The target is the hydrogenase maturation factor HypA from Mycolicibacterium parafortuitum: MHEMAITLSVVDAVCEHAAGRRVHEVRLEVGALCAVVPDSMQFCFELATEGTAAAGARLDIDVRPGTGHCRTCGDDFVLADLILLCRCGSADIEVTAGRDILIRSMEVS

The starting binder is a nanobody: QVQLVESGGGLVQVGGSLRLSCVVSGSFFSLYTVGWYRQAPGKRREMVADIDIFGDTEYAGSVKGRFTISRDNAKKTSYLQMNNVKPEDTGVYYCRLGSSREYWGQGTQVTVSS

Modelled complex:
């Protein structure tokens, strides 16, 4: 469900930047806290790109871990899952990475 | 080149309303979390609100129920609607694009007067 919605946003952004050029490859950096299943996104990308400048393009997905900062104890840590909880027991967590999707690069012609 | 420009700040009466805008130039706006932060003189910069790439929002406790963050991906713009403002809302308001990236605007001053 989330995969198709986010994939459509990616395809829109890709096609906007291609500006009429053919897209051959898109390299994405996906934050782990987006809760995206890469295989599902690959499938959605193939469907969403049909009839666009990105049809047939290769999609390379690199999932990056989330990170947080505890405002109570000052600890910085990796968010291994979607639970925003410090070891000190605090839920007062600033997410410092892992909630974005970055188009790292595109190959166009 | 990503650039963020905040606007809409100014003088507002206690209990009044103000709408801030953050216009982003550059591509991929829809794929980034947008945050609004504020800083009063002598205080730490604090998160006010953010809105993620799915449209889900979070608010600081001090503004919950009074402020509303939104985004318009077609216009590459985020809005912060400030209602029922209080003196403690005075400060410079900054727009942040991304959770791990440091794309920041230059800020817009909000001053709440009685």
């Amino acid at each position: 469900m989330h995969e198709m919605a986010i994939t459509l946003s990616v395809v829109d952004a890709v096609c906007e930047h291609a500006a009429g050029r053919r897209v051959h490859e898109v390299r994405l950096e996906v934050g782990a806290l987006c809760a995206v299943v890469p295989d599902s996104m690959q499938f959605c990308f193939e469907l969403a790109t049909e009839g666009t400048a990105a049809a047939g393009a290769r999609l390379d997905i690199d999932v990056r871990p989330g990170t947080g900062h505890c405002r109570t104890c000052g600890d910085d840590f990796v968010l291994a899952d979607l639970i925003l909880l410090c070891r000190c027991g605090s839920a007062d967590i600033e997410v410092t990475a892992g909630r974005d999707i970055l188009i790292r690069s595109m190959e166009v012609s | 080149q990503v650039q963020l420009v905040e606007s809409g700040g100014g003088l507002v009466q206690v209990g009044g309303s103000l709408r801030l805008s953050c216009v982003v130039s550059g591509s991929f706006f829809s794929l980034y979390t947008v945050g609004w932060y504020r800083q009063a003189p002598g205080k730490r910069r604090e998160m006010v609100a953010d809105i993620d790439i799915f449209g889900d929002t979070e608010y600081a406790g001090s503004v919950k129920g009074r402020f509303t963050i939104s985004r318009d991906n077609a216009k590459k713009t985020s809005y912060l609607q400030m209602n029922n403002v209080k003196p403690e809302d005075t400060g410079v308001y900054y727009c942040r694009l991304g959770s791990s990236r440091e794309y920041w605007g230059q800020g817009t001053q909000v001053t709440v007067s009685s």

The site spans helical target residues, including I6, S9, V10, A13 and C34, and a strand and loop stretch from E94 to I103. Residues are numbered sequentially along each chain, not by an antibody scheme. All structures and binding outcomes here are predictions from modelled interfaces, not measurements. Each design is compared with the reference, the best design so far, and every mutation is in the binder.

## Design 1: S100H

Q: With S100H, is predicted binding tightened or loosened?

A: Seemingly neither. In CDR3, the serine only grazes target T96, A97 and D100. Histidine brushes a slightly different set of residues without gaining a firm hold. The starting design remains the reference.

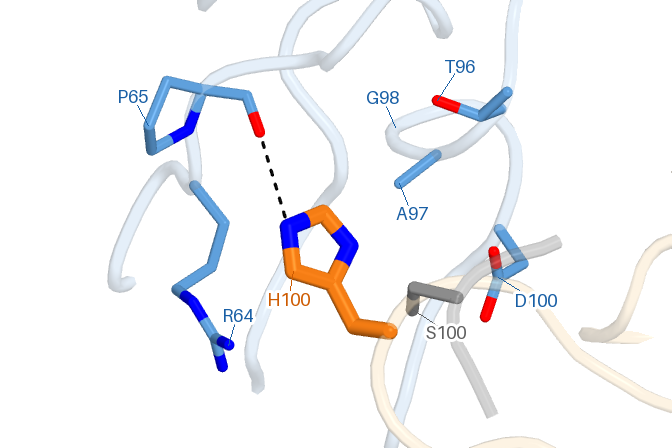
S100H near target R64, A97 and D100, with the old side chain gray, the new one orange and target residues blue. In every panel, a dashed line is a polar contact in that particular model; the discussion ignores those that don't recur across predictions.

## Design 2: L31F

Q: Would L31F be expected to raise or lower binding?

A: Lower it, most likely. This CDR1 leucine rests against target S9, V10, I101 and I103, and its backbone hydrogen bonds to that of I101. With phenylalanine, the model cannot place the binder reliably. The rigid ring may fit this largely hydrophobic patch poorly, and L31 stays.

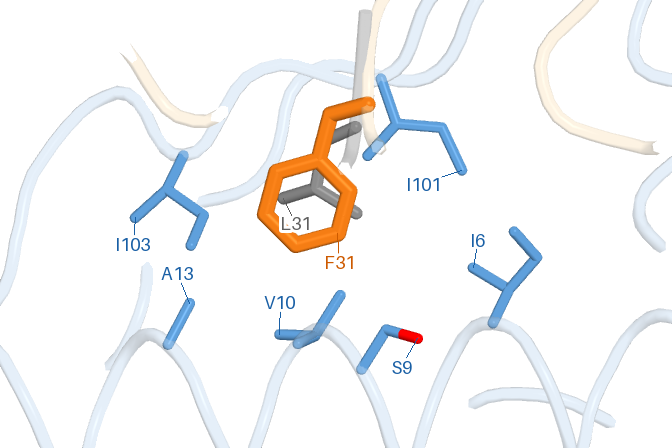
L31F beside target S9, V10, I101 and I103.

## Design 3: F54Y

Q: Could you say whether F54Y is predicted to favor binding?

A: Yes, it is favorable. The CDR2 phenylalanine lies against target H2, I6 and C34. Tyrosine gives up I6 but adds a hydrogen bond to the C34 backbone, and binder I53 now reaches C34 too. The hydroxyl plausibly adds a polar anchor while the ring keeps packing. This becomes the reference.

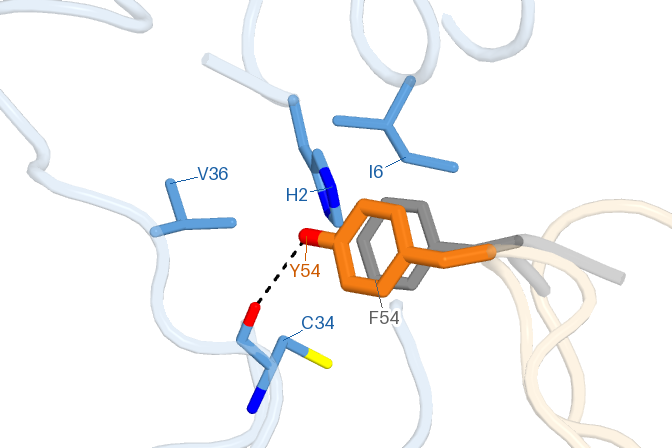
F54Y among target H2, I6, C34 and V36.

## Design 4: R96S and S99Y

Q: Is the R96S and S99Y variant a stronger or a weaker predicted binder?

A: A much weaker one, with no dependable binding pose. In the reference, binder R96 lightly touches target E94 and T96, while binder S99 hydrogen bonds to target D100. Removing a positive charge near E94 or crowding D100 with a ring could each be responsible. Neither mutation is kept.

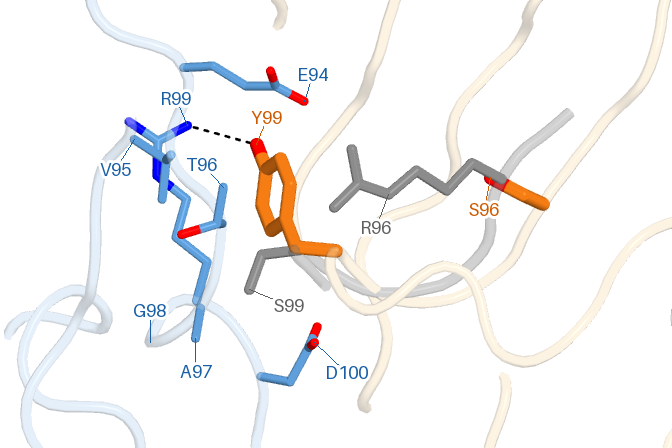
R96S and S99Y along target E94 to D100.

## Design 5: D52S and Y54F

Q: Is modelled binding worse or better with D52S and Y54F?

A: Neither; it is about unchanged. Binder D52 only skims target R99, and serine makes no lasting contact. F54 regains target I6 but loses the hydrogen bond to C34, and binder I53 loses C34 as well. D52S might offset the reversal, or tyrosine's advantage might be modest. The reference keeps D52 and Y54.

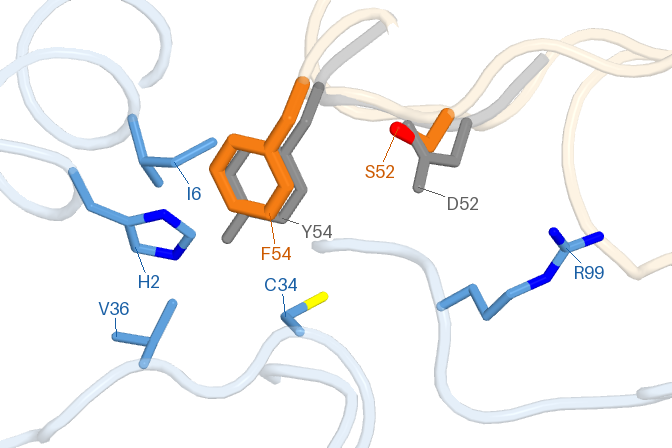
D52S and Y54F with target H2, I6, C34 and R99.

## Design 6: F28H and G98E

Q: With F28H and G98E, is predicted binding tightened or loosened?

A: Tightened, by the look of it. Where glycine hardly met the target, E98 lies against target T96, A97 and R99, forming a salt bridge with R99 and a hydrogen bond to its backbone. Binder R96 also gains a hydrogen bond to the target T96 backbone.

There are losses too. H28 keeps target A13 but not H17 or I103, binder L31 loses I103, and the backbones of binder T33 and S99 stop bonding to target D100. The new charge pair is a plausible source of the gain, though this design cannot separate the mutations. Both enter the reference.

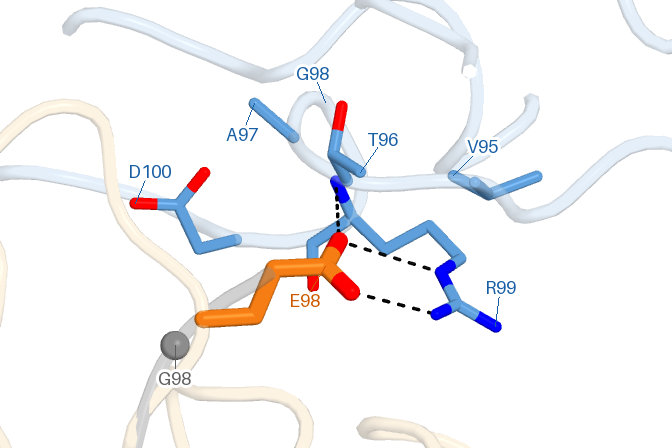
G98E beside target T96, A97, R99 and D100.

## Design 7: L31F and E98Y

Q: Would L31F with E98Y be expected to raise or lower binding?

A: Lower it sharply, most likely, and the binder's placement becomes uncertain. L31 now packs against target I6, S9, V10 and I101, and phenylalanine has already fared poorly there. Tyrosine also cannot replace the salt bridge from E98 to target R99. Both may contribute, and the reference stands.

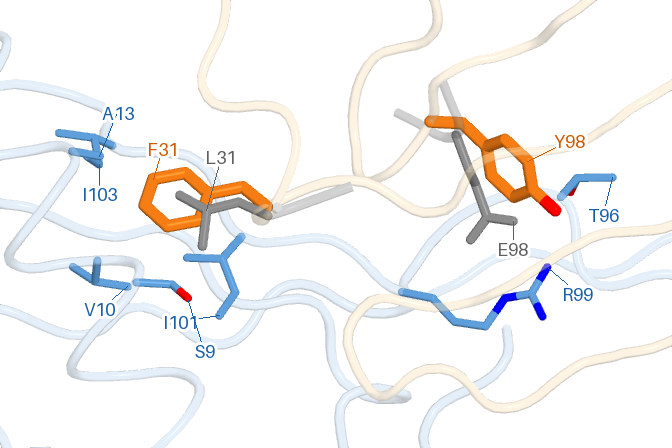
L31F and E98Y with target S9, V10, T96, R99 and I101.

## Design 8: L31V

Q: Is L31V a favorable change for predicted binding?

A: No, it is strongly unfavorable, and no convincing pose emerges. Valine is hydrophobic like leucine, but shorter and branched next to the backbone. It probably cannot span the space between target I6, V10 and I101. L31 is retained.

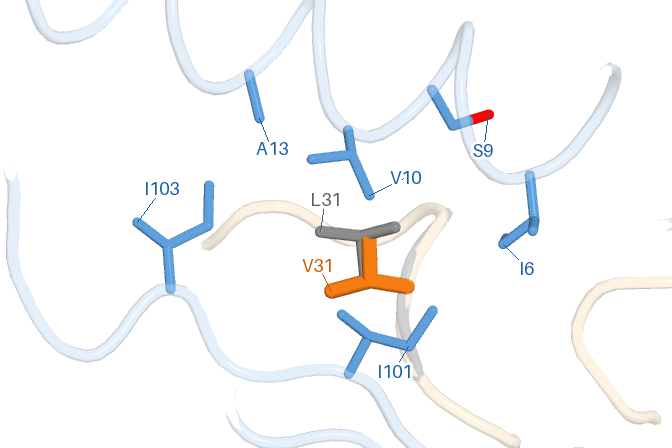
L31V facing target I6, S9, V10 and I101.

## Design 9: S30N and R96Y

Q: Does combining S30N and R96Y give a stronger or a weaker predicted binder?

A: A far weaker one. Binder position 30 is peripheral with either residue, just brushing target S9. Y96 loses arginine's hydrogen bond to the target T96 backbone and holds no steady contact, although binder E98 gains a bond to the A97 backbone. Losing R96 seems the likelier cause, but it is not tested alone. Both mutations are dropped.

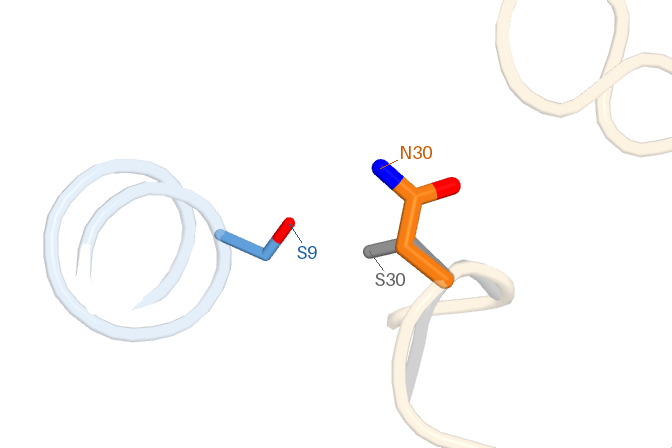
S30N next to target S9.

## Design 10: S30V and L31G

Q: Is modelled binding worse or better with S30V and L31G?

A: Much worse, and the model settles on no trustworthy pose. Binder S30 has little contact to lose, whereas glycine removes the whole side chain that meets target I6, S9, V10 and I101. An empty patch and a looser CDR1 could explain this, though valine may share the blame. The reference is unchanged.

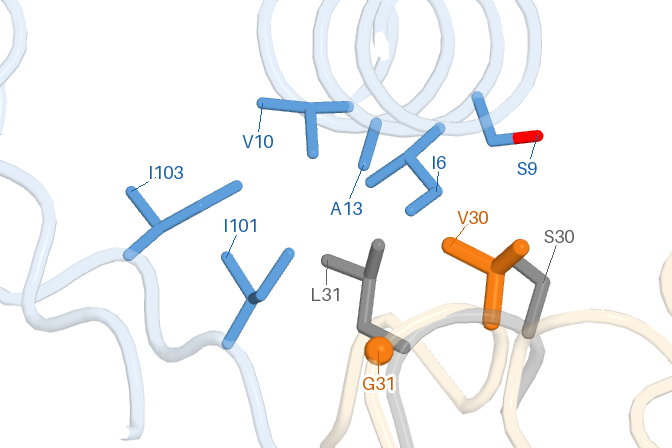
S30V and L31G near target I6, S9, V10 and I101.

## Design 11: S100G

Q: With S100G, is predicted binding tightened or loosened?

A: Greatly loosened, it appears. Binder S100 has no persistent target contact in this reference, and glycine only grazes target D100, so contacts do not explain the drop. Since histidine was tolerated earlier, glycine's flexibility may unsettle CDR3. S100 stays.

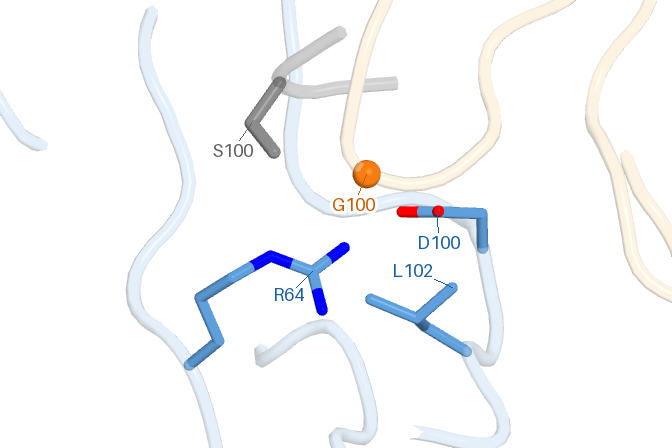
S100G near target R64, D100 and L102.

## Design 12: H28M

Q: Would H28M be expected to raise or lower binding?

A: Lower it, most likely. Histidine and methionine both rest on target A13, and binder I53 even gains contact with target I101. The contacts offer no clear reason for the decline. H28 is kept.

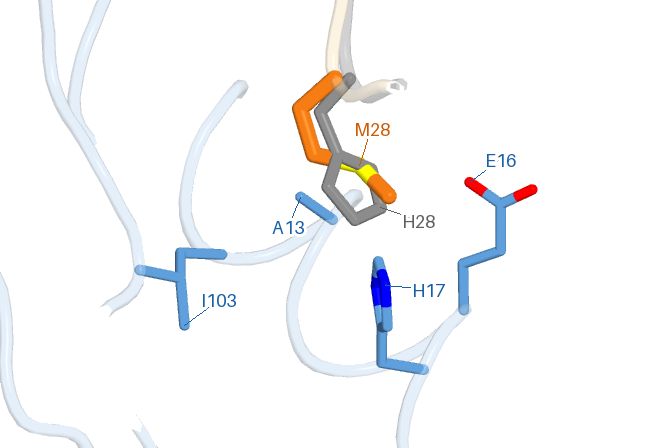
H28M by target A13, E16, H17 and I103.

## Design 13: L31N and E98Y

Q: Could you say whether L31N with E98Y is predicted to favor binding?

A: No, the pair is very unfavorable and leaves the pose unresolved. Asparagine is close to leucine in size but brings a polar amide to the patch around target I6, V10 and I101. E98Y again removes the charge that pairs with target R99. Either could be costly, and neither is adopted.

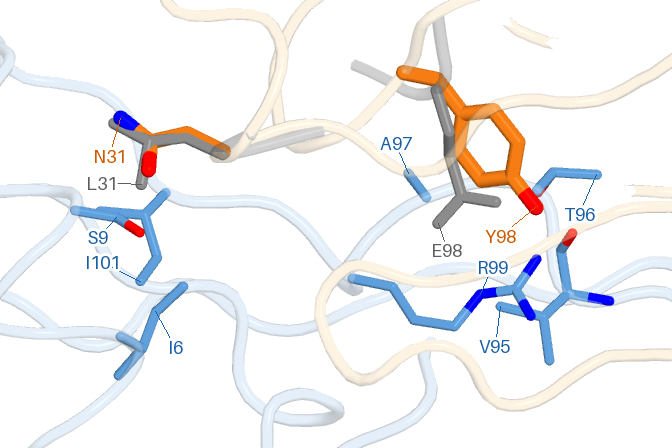
L31N and E98Y with target I6, S9, T96, R99 and I101.

## Design 14: T33E

Q: Is the T33E variant a stronger or a weaker predicted binder?

A: A much weaker one, which the model cannot position with confidence. Binder T33 sits against target R99 and hydrogen bonds to its backbone. Glutamate might seem a natural partner for arginine, but binder D50 and E98 already offer negative charge there. A longer, charged side chain probably disrupts a close fit. T33 remains.

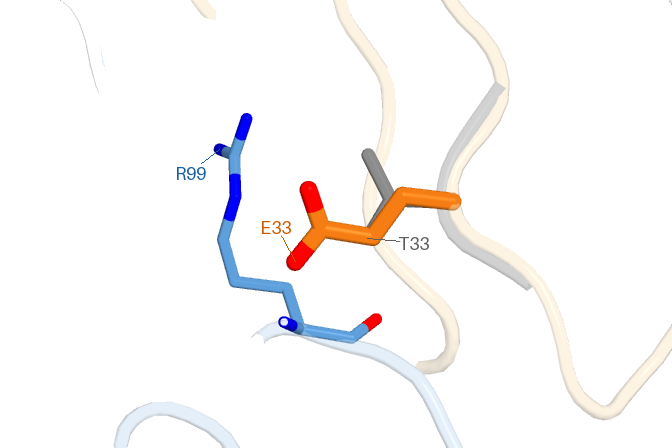
T33E beside target R99.

## Design 15: Y32Q

Q: Is modelled binding worse or better with Y32Q?

A: Better. Both side chains only brush target R99 and D100, and the gains appear elsewhere. Binder I53 packs against target I101, binder E98 hydrogen bonds to the target G98 backbone, and the binder S100 backbone bonds to target D100. Replacing the bulky ring may let neighboring loops settle closer. This becomes the reference.

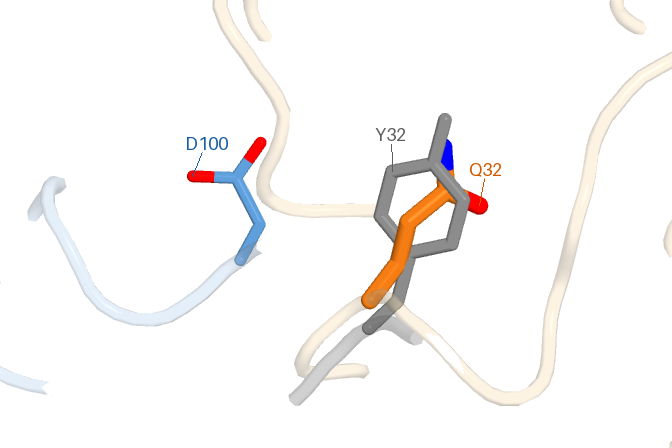
Y32Q next to target D100.

## Design 16: L31I

Q: With L31I, is predicted binding tightened or loosened?

A: Loosened, by the look of it. Isoleucine keeps target S9, V10 and I101, along with the backbone hydrogen bond, but loses I6. The two side chains are isomers, so shape appears to matter as well as size and hydrophobicity. L31 stays.

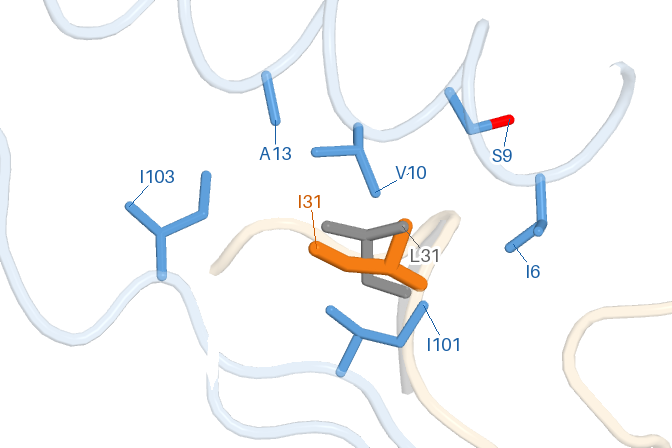
L31I among target I6, S9, V10 and I101.

## Design 17: H28F

Q: Would H28F be expected to raise or lower binding?

A: Neither; binding would likely stay about the same. Phenylalanine adds target H17 and I103 to the A13 contact, and binder L31 regains I103, without a clear benefit. This reversal suggests that G98E supplied the gain in design 6. The reference keeps H28.

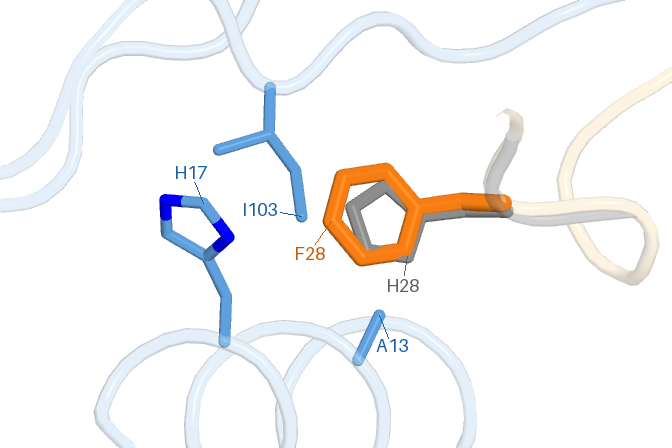
H28F beside target A13, H17 and I103.

## What the target wants

The best design overall is design 15, which carries F28H, Y32Q, F54Y and G98E and is predicted to bind far better than the start: QVQLVESGGGLVQVGGSLRLSCVVSGSHFSLQTVGWYRQAPGKRREMVADIDIYGDTEYAGSVKGRFTISRDNAKKTSYLQMNNVKPEDTGVYYCRLESSREYWGQGTQVTVSS

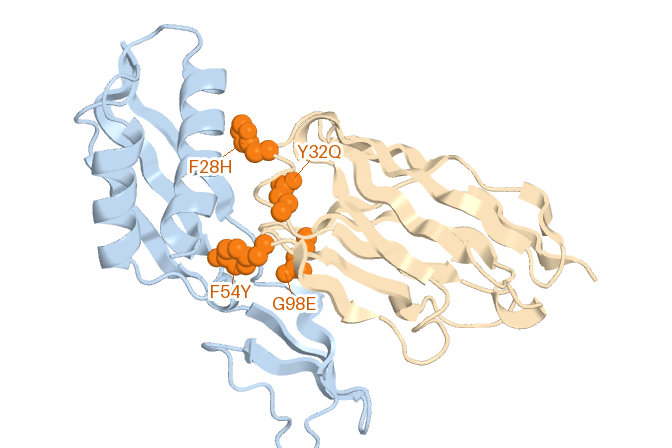
The final complex, with the target pale blue, the binder pale orange and side chains that differ from the start as orange spheres.

At the hydrophobic patch around target I6, V10 and I101, the predictions favor leucine at binder position 31, with I53 packing nearby. Every design replacing L31 fares worse, even with isoleucine. An aromatic ring at binder position 54 suits target H2 and C34, with some preference for tyrosine and its hydrogen bond.

Around target R99, the predictions favor acidic side chains at binder positions 50 and 98 and a compact threonine at 33, though D50 is never varied. Binder R96 bonds to the target T96 backbone and appears worth keeping, although it is only replaced alongside other mutations.

At the binder's edges, glutamine is preferred to tyrosine at 32, and histidine or phenylalanine to methionine at 28. The predictions argue against glutamate at 33 and glycine at 100, even though position 100 makes little contact.